Fitting an antibody to a bacterial DUF6974 protein

How does an antibody cover greasy side chains without stranding the charged ones beside them? That is the problem at this site on a bacterial DUF6974 domain-containing protein, where helices and strands present leucine, methionine and valine among glutamate, lysine and arginine.

Target sequence, possibly one domain of the protein: MLINITIQTFISQNELELSVSRWDQVKHEHMPKLHNLGLERYTTSRIWNQKEKHQLAHIFEYKDQNSMEACLPIWGSIEKLWREKITNKTQSFRGVQIDCLDAADTDG

Starting antibody Fv: VH: QVQLVQSGAEVKKPGSSVKVSCKVSGGTSKYFSINWVRQAPGQGLEWMGRIIYENLTTNYAQKFQGRVTITADESTSTAYMELSSLRSEDTAVYYCARASPVDNFEIWGQGTMVTVSS VL: DIQMTQSPSSLSASVGDRVTITCQASQDIYYYVNWYQHKPGKAPNLLISDADDLHTGVPSRFSGSGSGTHFTFTISSLQPEDIATYYCQHYGYGGTYTFGQGTKLEIK

Here is the predicted structure of the unmutated complex.
């Protein structure tokens, strides 16, 4: 499992909320293809403890490197569309999952 | 310290093959790839292909498809690049480079000079 | 495969000059471009990732910009130690990578 954590920074809270709303409107058009290519999970959160910043955290879990690479054109096209209307910057942190402890795993 | 150590220089005749090794010392992970990049005299860097240790998946530049074969032995942390049907224009320094997924080439081998002459 | 066309192939400039190198991709590659510095006898050194992200420890006189098919690399004030060949590189699509042909930079 490969993990990408992307911090997305907006110029204002209003632009952040517009981005959240816009994704909510279009996500159903993209997610099936991304899942088919090997995106296992996508989590988005608002970041609350960075004063004077307007940030989202995006957590991507990919099956493997080939899956991550296959998804890049789709994410690139989405980001291009976002840049046309919403000012933002991103920073990505990429790693490998070395452990995952899930509450359901304690049932066994 | 992670280091990539390549096999020594080779002199080959046109039409023959060369196989260059690249050993990763100081640790490895199934998620790394070994990439092969060459530089002919007076020319730029040219990516040839790669192999991913996790599943031995290979990708080749179109220019080298059919002439290059990249393999790896995860148990010895060694990758190999074999280039066949050598021509004089294949004279170059051949580098291996390690990359993490969707990342840059952070660690490079010392290079292997391959000379193709009649 | 994606082709990366770099311009110029070589240039000479004086210490203190602003230097600009461009890279053109054969198709839309969004922001998936790195810039490397290569000095004879040494491994290539990453300067810029993802079109405009300055790599840790790289002097601030180096910068990158662009998206889509056109990318620019800039040295704001050329220093003697900047004599090298500079490469753009596309990464990520279909597991292939492409270097530009390089720009040899010399000091007058």
């Amino acid at each position: 499992m490969l993990i990408n954590i992307t911090i997305q920074t907006f110029i204002s809270q209003n632009e952040l909320e517009l981005s959240v709303s816009r994704w909510d409107q279009v996500k159903h058009e993209h997610m099936p293809k991304l899942h088919n290519l090997g995106l296992e999970r996508y989590t988005t959160s608002r970041i609350w403890n960075q004063k004077e910043k307007h940030q989202l955290a995006h957590i991507f879990e990919y099956k493997d490197q080939n899956s991550m690479e296959a998804c890049l054109p789709i994410w690139g096209s989405i980001e291009k569309l976002w840049r046309e209307k919403i000012t933002n910057k991103t920073q990505s942190f990429r790693g490998v999952q070395i452990d995952c402890l899930d509450a359901a795993d304690t049932d066994g | 310290q992670v280091q990539l150590v390549q096999s020594g220089a080779e002199v080959k005749k046109p039409g023959s093959s060369v196989k260059v090794s690249c050993k990763v010392s100081g640790g490895t992970s199934k998620y790394f790839s070994i990439n092969w990049v060459r530089q002919a005299p007076g020319q730029g860097l040219e990516w040839m292909g790669r192999i991913i240790y996790e599943n031995l998946t290979t990708n080749y530049a179109q220019k080298f498809q059919g002439r290059v074969t990249i393999t790896a032995d995860e148990s010895t942390s060694t990758a190999y690049m074999e280039l066949s049907s050598l021509r004089s224009e294949d004279t170059a320094v051949y580098y291996c480079a390690r990359a993490s997924p969707v990342d840059n080439f952070e660690i490079w081998g010392q290079g292997t000079m391959v000379t193709v002459s009649s | 495969d994606i082709q990366m066309t770099q311009s110029p192939s070589s240039l000479s400039a004086s210490v203190g000059d602003r230097v600009t190198i461009t890279c053109q991709a054969s198709q839309d590659i969004y922001y998936y471009v790195n810039w490397y510095q290569h000095k004879p006898g040494k491994a290539p050194n990453l300067l810029i990732s993802d079109a405009d992200d300055l790599h840790t420890g790289v002097p601030s006189r180096f910068s990158g910009s662009g998206s889509g098919t056109h990318f620019t690399f800039t040295i704001s004030s050329l220093q003697p130690e900047d004599i090298a060949t500079y490469y753009c590189q596309h990464y990520g699509y279909g597991g292939t990578y492409t270097f530009g042909q390089g720009t040899k930079l010399e000091i007058k």

All structures and binding verdicts here come from computation, not measurement. Numbering runs sequentially along each chain. Antibody residues are marked VH or VL, and unmarked residues are the target's.

At the start, VH touches helical residues from Q65 to L72 and strand residues L2, R94 and V96, while VL lies along the helical surface from L72 to K80. Each mutant is built on and compared with the reference, the best design so far.

Problem. What follows from VH Y31D in CDR-H1 together with VL Y91I in CDR-L3?

Solution. The pair is expected to reduce affinity greatly. VH Y31 rests on V96 and VL Y91 grazes R94, but the mutant has no reliable docked structure. Aspartate is a poor partner for valine, though either edit could be responsible.

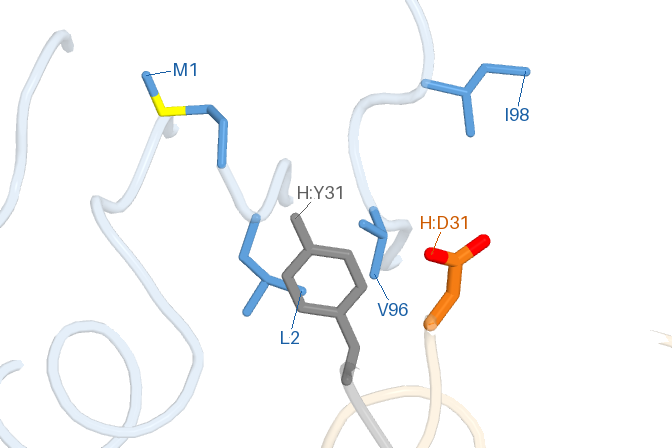
VH Y31D near L2, V96 and I98, with the old side chain gray, the new one orange and target residues blue. These views use one predicted model apiece and draw its polar contacts as dashes; the text counts only contacts that most of the models share.

Problem. How does VH T57K in CDR-H2 fare?

Solution. Expected affinity is essentially unchanged. Threonine and lysine both just brush N66, so the new charge finds no partner. Elsewhere, VH V102 loses its backbone hydrogen bond to R94. The reference stays.

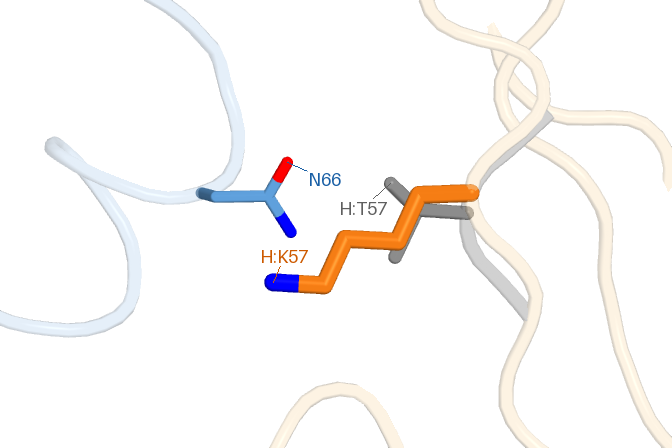
VH T57K beside N66.

Problem. What does VL Y32M in CDR-L1 do?

Solution. It is expected to reduce affinity sharply. The tyrosine lies against L72 and hydrogen-bonds to its backbone. Methionine has neither ring nor hydroxyl, which may explain why no convincing complex emerges.

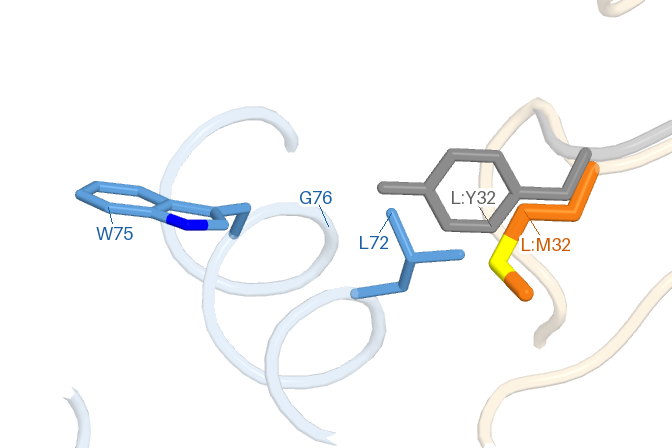
VL Y32M near L72, W75 and G76.

Problem. What about VH P101T in CDR-H3 with VL Y93K in CDR-L3?

Solution. A large reduction in affinity is expected. VH P101 sits against L2 and Q65, and VL Y93 covers P73. Both rings give way to more polar, flexible residues, and the binding mode becomes uncertain. Their separate effects are unknown.

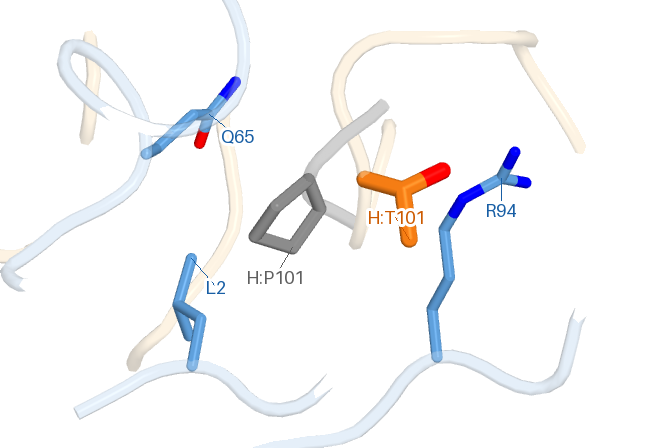
VH P101T near L2, Q65 and R94.

Problem. How do VH I52L in CDR-H2 and VL Y30M in CDR-L1 perform?

Solution. They are expected to enhance affinity greatly, and this mutant becomes the reference. Leucine keeps isoleucine's contact with Q65. Where tyrosine touched G76 and S77, methionine reaches W75, G76 and E79, perhaps because a flexible chain follows the helix more closely. VH T57 gains a hydrogen bond to N66, while VH V102 leaves L72 and VL D28 loses its salt bridge to K80. Neither edit can claim the gain alone.

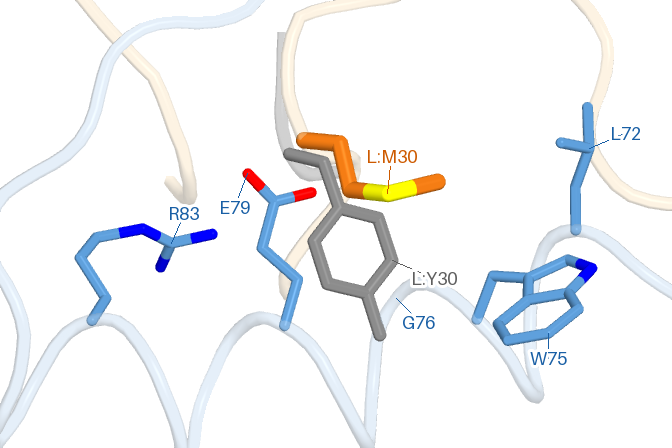
VL Y30M near W75, G76 and E79.

Problem. What comes of VH V102L in CDR-H3 plus VL G92K in CDR-L3?

Solution. Together they are expected to reduce affinity severely. VH V102 nestles against M68 and R94, with a backbone hydrogen bond to the latter, and VL G92 skims E69 and L72. Both replacements are larger, so crowding may be why the mutant cannot be placed reliably.

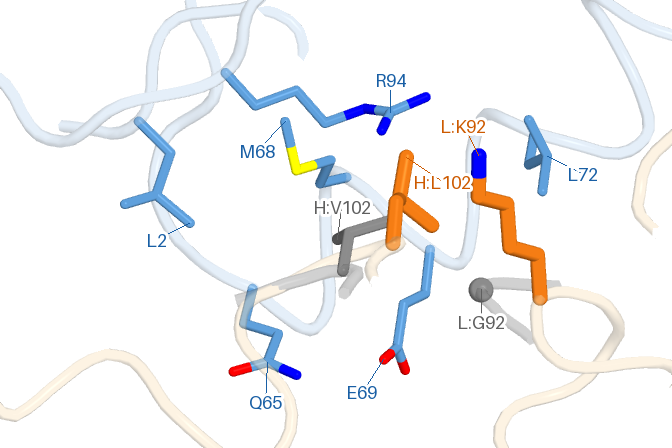
VH V102L and VL G92K near M68, E69, L72 and R94.

Problem. What is the effect of VL D52K in CDR-L2?

Solution. This edit is expected to reduce affinity steeply. The aspartate makes only glancing contact with K89, and the mutant's placement is uncertain. Repulsion between two lysines is a plausible cause.

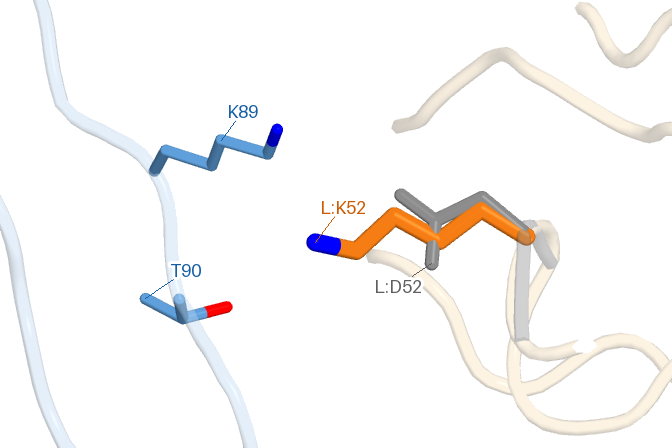
VL D52K near K89 and T90.

Problem. What happens with VH R50Q in CDR-H2 and VL G94Y in CDR-L3?

Solution. Expect a much reduced affinity. Both original residues hold E69, VH R50 by a salt bridge and VL G94 by a hydrogen bond between backbones. No dependable complex is found, and either the lost charge or the added bulk could account for that.

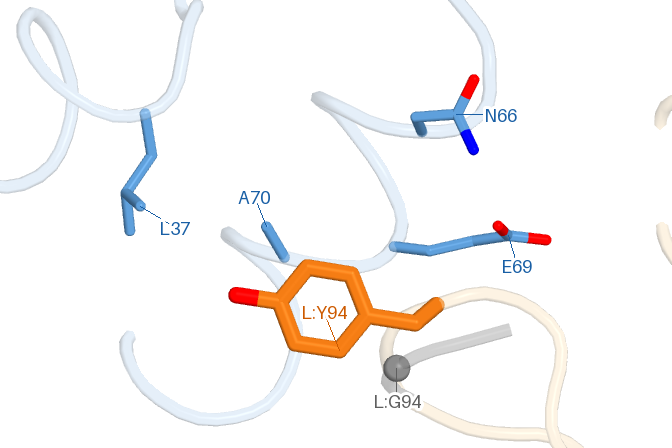
VL G94Y near N66, E69 and A70.

Problem. How does VH N55D in CDR-H2 fare alongside VL Y32L?

Solution. The combination is expected to reduce affinity heavily. VH N55 hydrogen-bonds to N66 and VL Y32 leans on L72, but the mutant's contacts cannot be trusted. Leucine, like methionine earlier, lacks tyrosine's ring and hydroxyl, although the aspartate may also contribute.

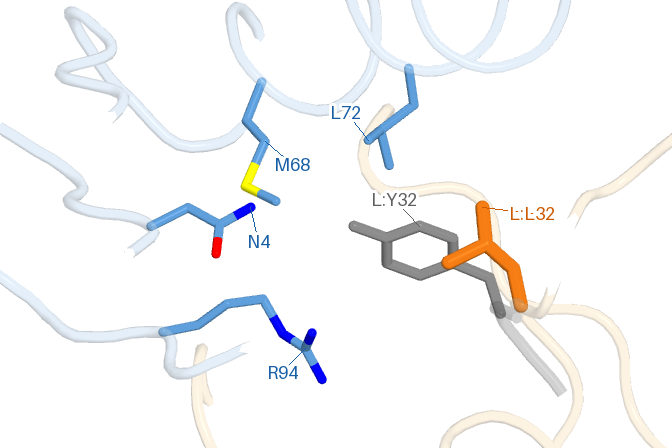
VL Y32L near M68, L72 and R94.

Problem. What does VL D28W in CDR-L1 bring?

Solution. It is expected to enhance affinity, giving a new reference. The aspartate touches K80 and by now forms a salt bridge with R83. Tryptophan spreads over G76, K80 and R83 and hydrogen-bonds to E79, while framework VL S67 gains a hydrogen bond to R83. A broad ring lying on these long side chains seems to outweigh the ion pair.

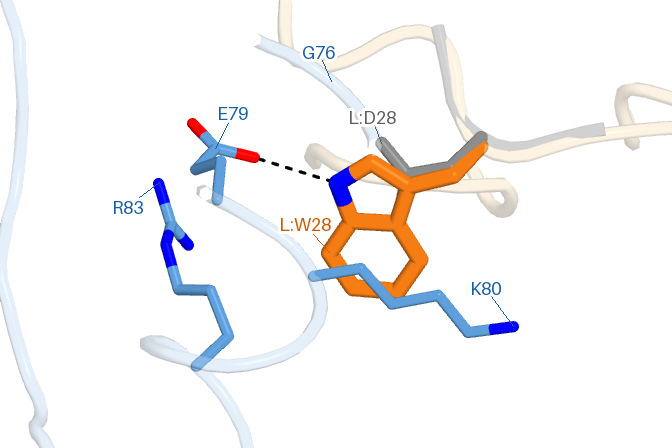
VL D28W near G76, E79, K80 and R83.

Problem. What if VH N55D is paired with VL G92S?

Solution. Affinity is expected to be far lower. The edits alter the hydrogen-bond partner of N66 and the glycine beside E69 and L72, leaving no credible docked structure. Aspartate lacks asparagine's donor group, and serine needs more room than glycine, but neither is tested alone.

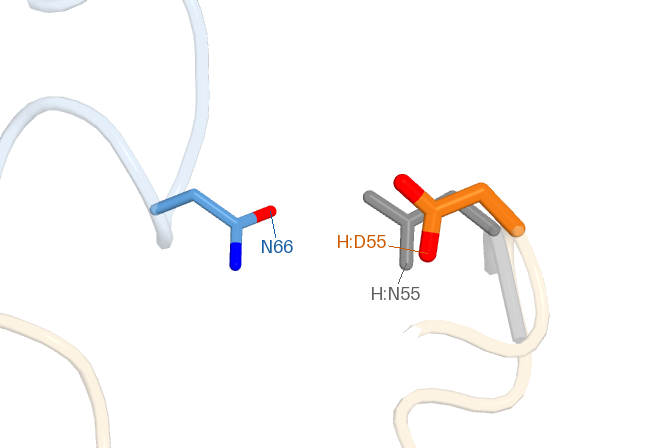
VH N55D beside N66.

Problem. How does VL G95N in CDR-L3 turn out?

Solution. It is expected to reduce affinity substantially. Glycine hardly meets E69, whereas asparagine hydrogen-bonds to it, and VH D103 gains a salt bridge with R94. However, VH N55 loses its bond to N66, VH P101 leaves Q65, and VH V102 stops packing against R94. The new polar contacts appear to cost the existing fit.

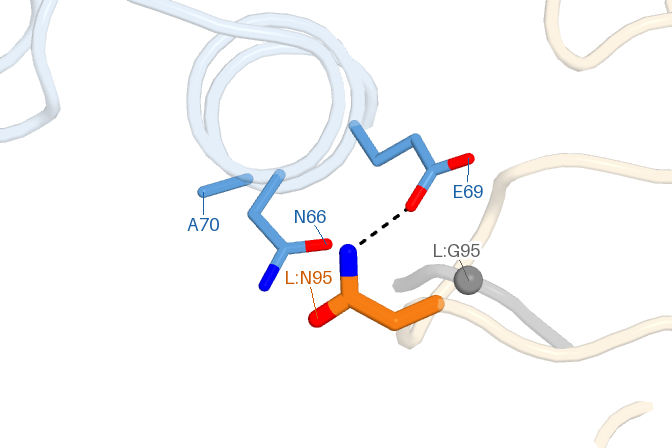
VL G95N near N66, E69 and A70.

Problem. What results from VH Y31W with VL M30R?

Solution. A marked reduction in affinity is expected. Tryptophan adds L2 and D64 to tyrosine's contact with V96. Arginine forms a salt bridge with E79 but gives up methionine's contact with W75, and VH E54 approaches the like-charged D64. These last two changes may outweigh the gains, though the edits cannot be separated.

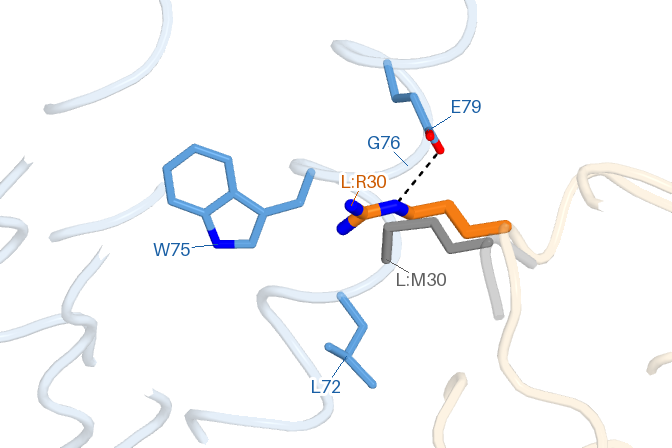
VL M30R near L72, W75, G76 and E79.

Problem. What does VH S100D in CDR-H3 change?

Solution. It is expected to leave affinity about the same. Neither serine nor aspartate touches the target consistently, which probably explains the indifference. The edit is not kept.

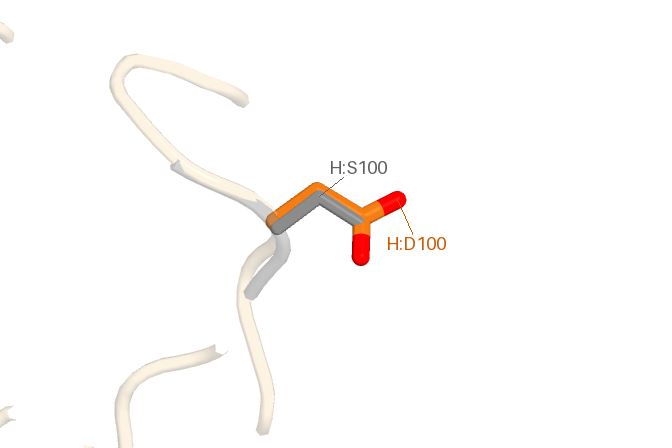
VH S100D, with no target residue close enough to draw.

Problem. What about VH D103S in CDR-H3 with VL Y31K in CDR-L1?

Solution. These edits are expected to enhance affinity, and both enter the reference. VH D103 only grazes R94, and serine makes no lasting contact. VL Y31 packs against and hydrogen-bonds to S92, whereas lysine bonds to the backbone of T90. VL Y32 now lies against R94 and hydrogen-bonds to it. That closer fit to the strand may be the benefit, from either edit or both.

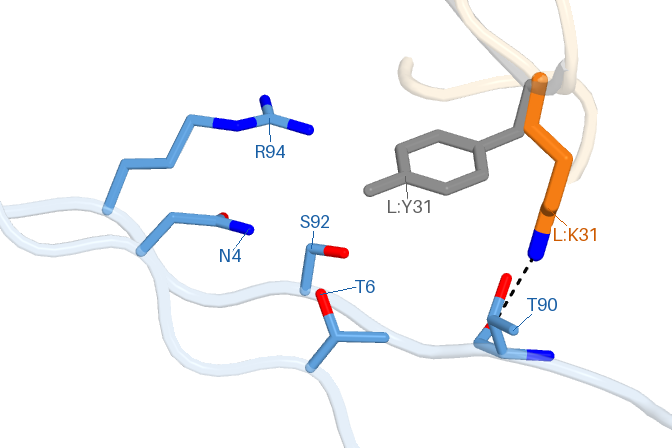
VL Y31K near T90, S92 and R94.

Problem. How do VH Y31A and VL Y93D fare together?

Solution. They are expected to reduce affinity. Alanine scarcely reaches V96, which tyrosine covered, and aspartate keeps P73 but loses L72. Less hydrophobic contact at either position is a likely reason.

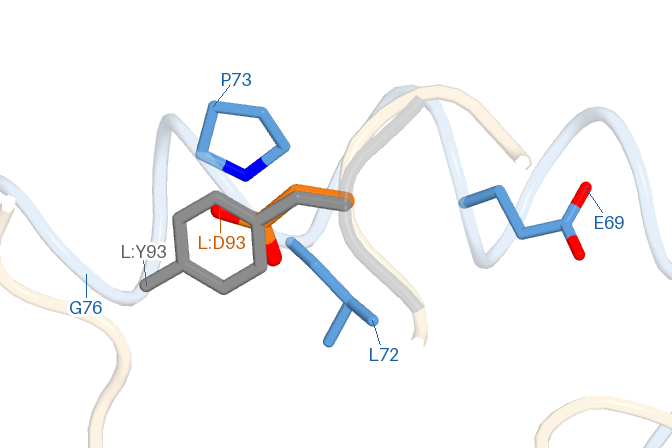
VL Y93D near E69, L72, P73 and G76.

Problem. What happens on making VL W28D?

Solution. The reversal is expected to reduce affinity. Aspartate recovers the salt bridge with R83 but forfeits the ring's packing on G76, K80 and R83 and its hydrogen bond to E79. Single edits in both directions thus favor tryptophan.

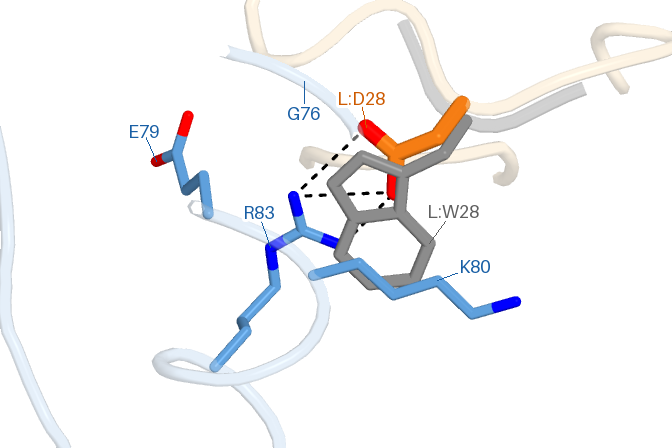
VL W28D near G76, E79, K80 and R83.

Problem. What is the effect of VH L52R?

Solution. Reduced affinity is expected. Arginine keeps leucine's contact with Q65 and adds a hydrogen bond to N66, but VH N55 and VH T57 both lose theirs. The long side chain seems to displace the partners N66 already has.

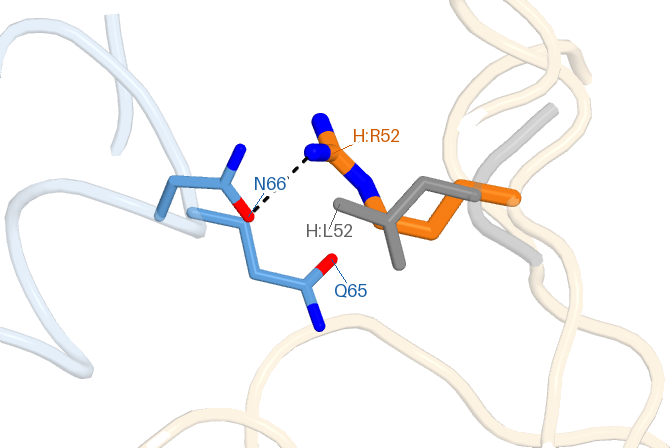
VH L52R near Q65 and N66.

The best design carries VH I52L and D103S with VL D28W, Y30M and Y31K. It is expected to enhance affinity greatly over the start, and its interface is modelled with confidence.

Final sequence: VH: QVQLVQSGAEVKKPGSSVKVSCKVSGGTSKYFSINWVRQAPGQGLEWMGRILYENLTTNYAQKFQGRVTITADESTSTAYMELSSLRSEDTAVYYCARASPVSNFEIWGQGTMVTVSS VL: DIQMTQSPSSLSASVGDRVTITCQASQWIMKYVNWYQHKPGKAPNLLISDADDLHTGVPSRFSGSGSGTHFTFTISSLQPEDIATYYCQHYGYGGTYTFGQGTKLEIK

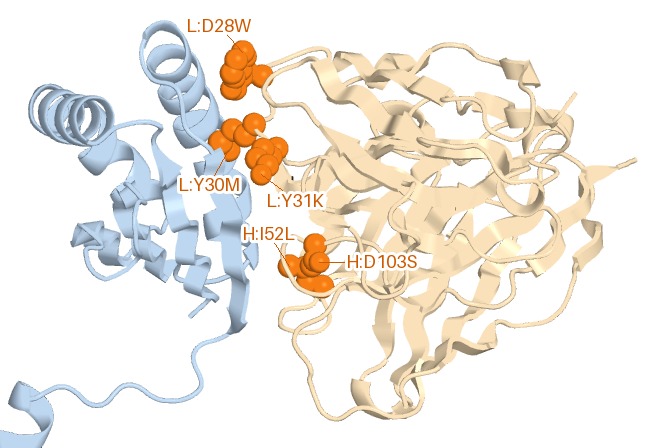
The final complex, with the target pale blue, the antibody pale orange and side chains that differ from the start as orange spheres.

What does this target want? Along the helical surface, the predictions favor broad or pliable hydrophobic side chains: tryptophan at VL 28 over K80 and R83, methionine at VL 30 against W75, and tyrosines at VL 32 and VL 93 around L72. Toward the strands, they favor keeping VH Y31 on V96, VH P101 on L2 and VH V102 between M68 and R94, with VL K31 reaching the T90 backbone. Support for several of these comes only from paired edits.

The favored polar contacts center on three target residues. E69 takes VH R50 and the backbone of VL G94. N66 takes the small, neutral VH N55 and VH T57, with leucine at VH 52 resting on neighboring Q65. R94 takes VL D50, VL Y32, VL Y91 and the backbone of VH V102.

The predictions argue against enlarging the CDR-L3 glycines, putting lysine at VL 52 near K89, or replacing VL Y32 with an aliphatic residue. They also disfavor adding a salt bridge or hydrogen bond at the expense of packing or bonds already in place.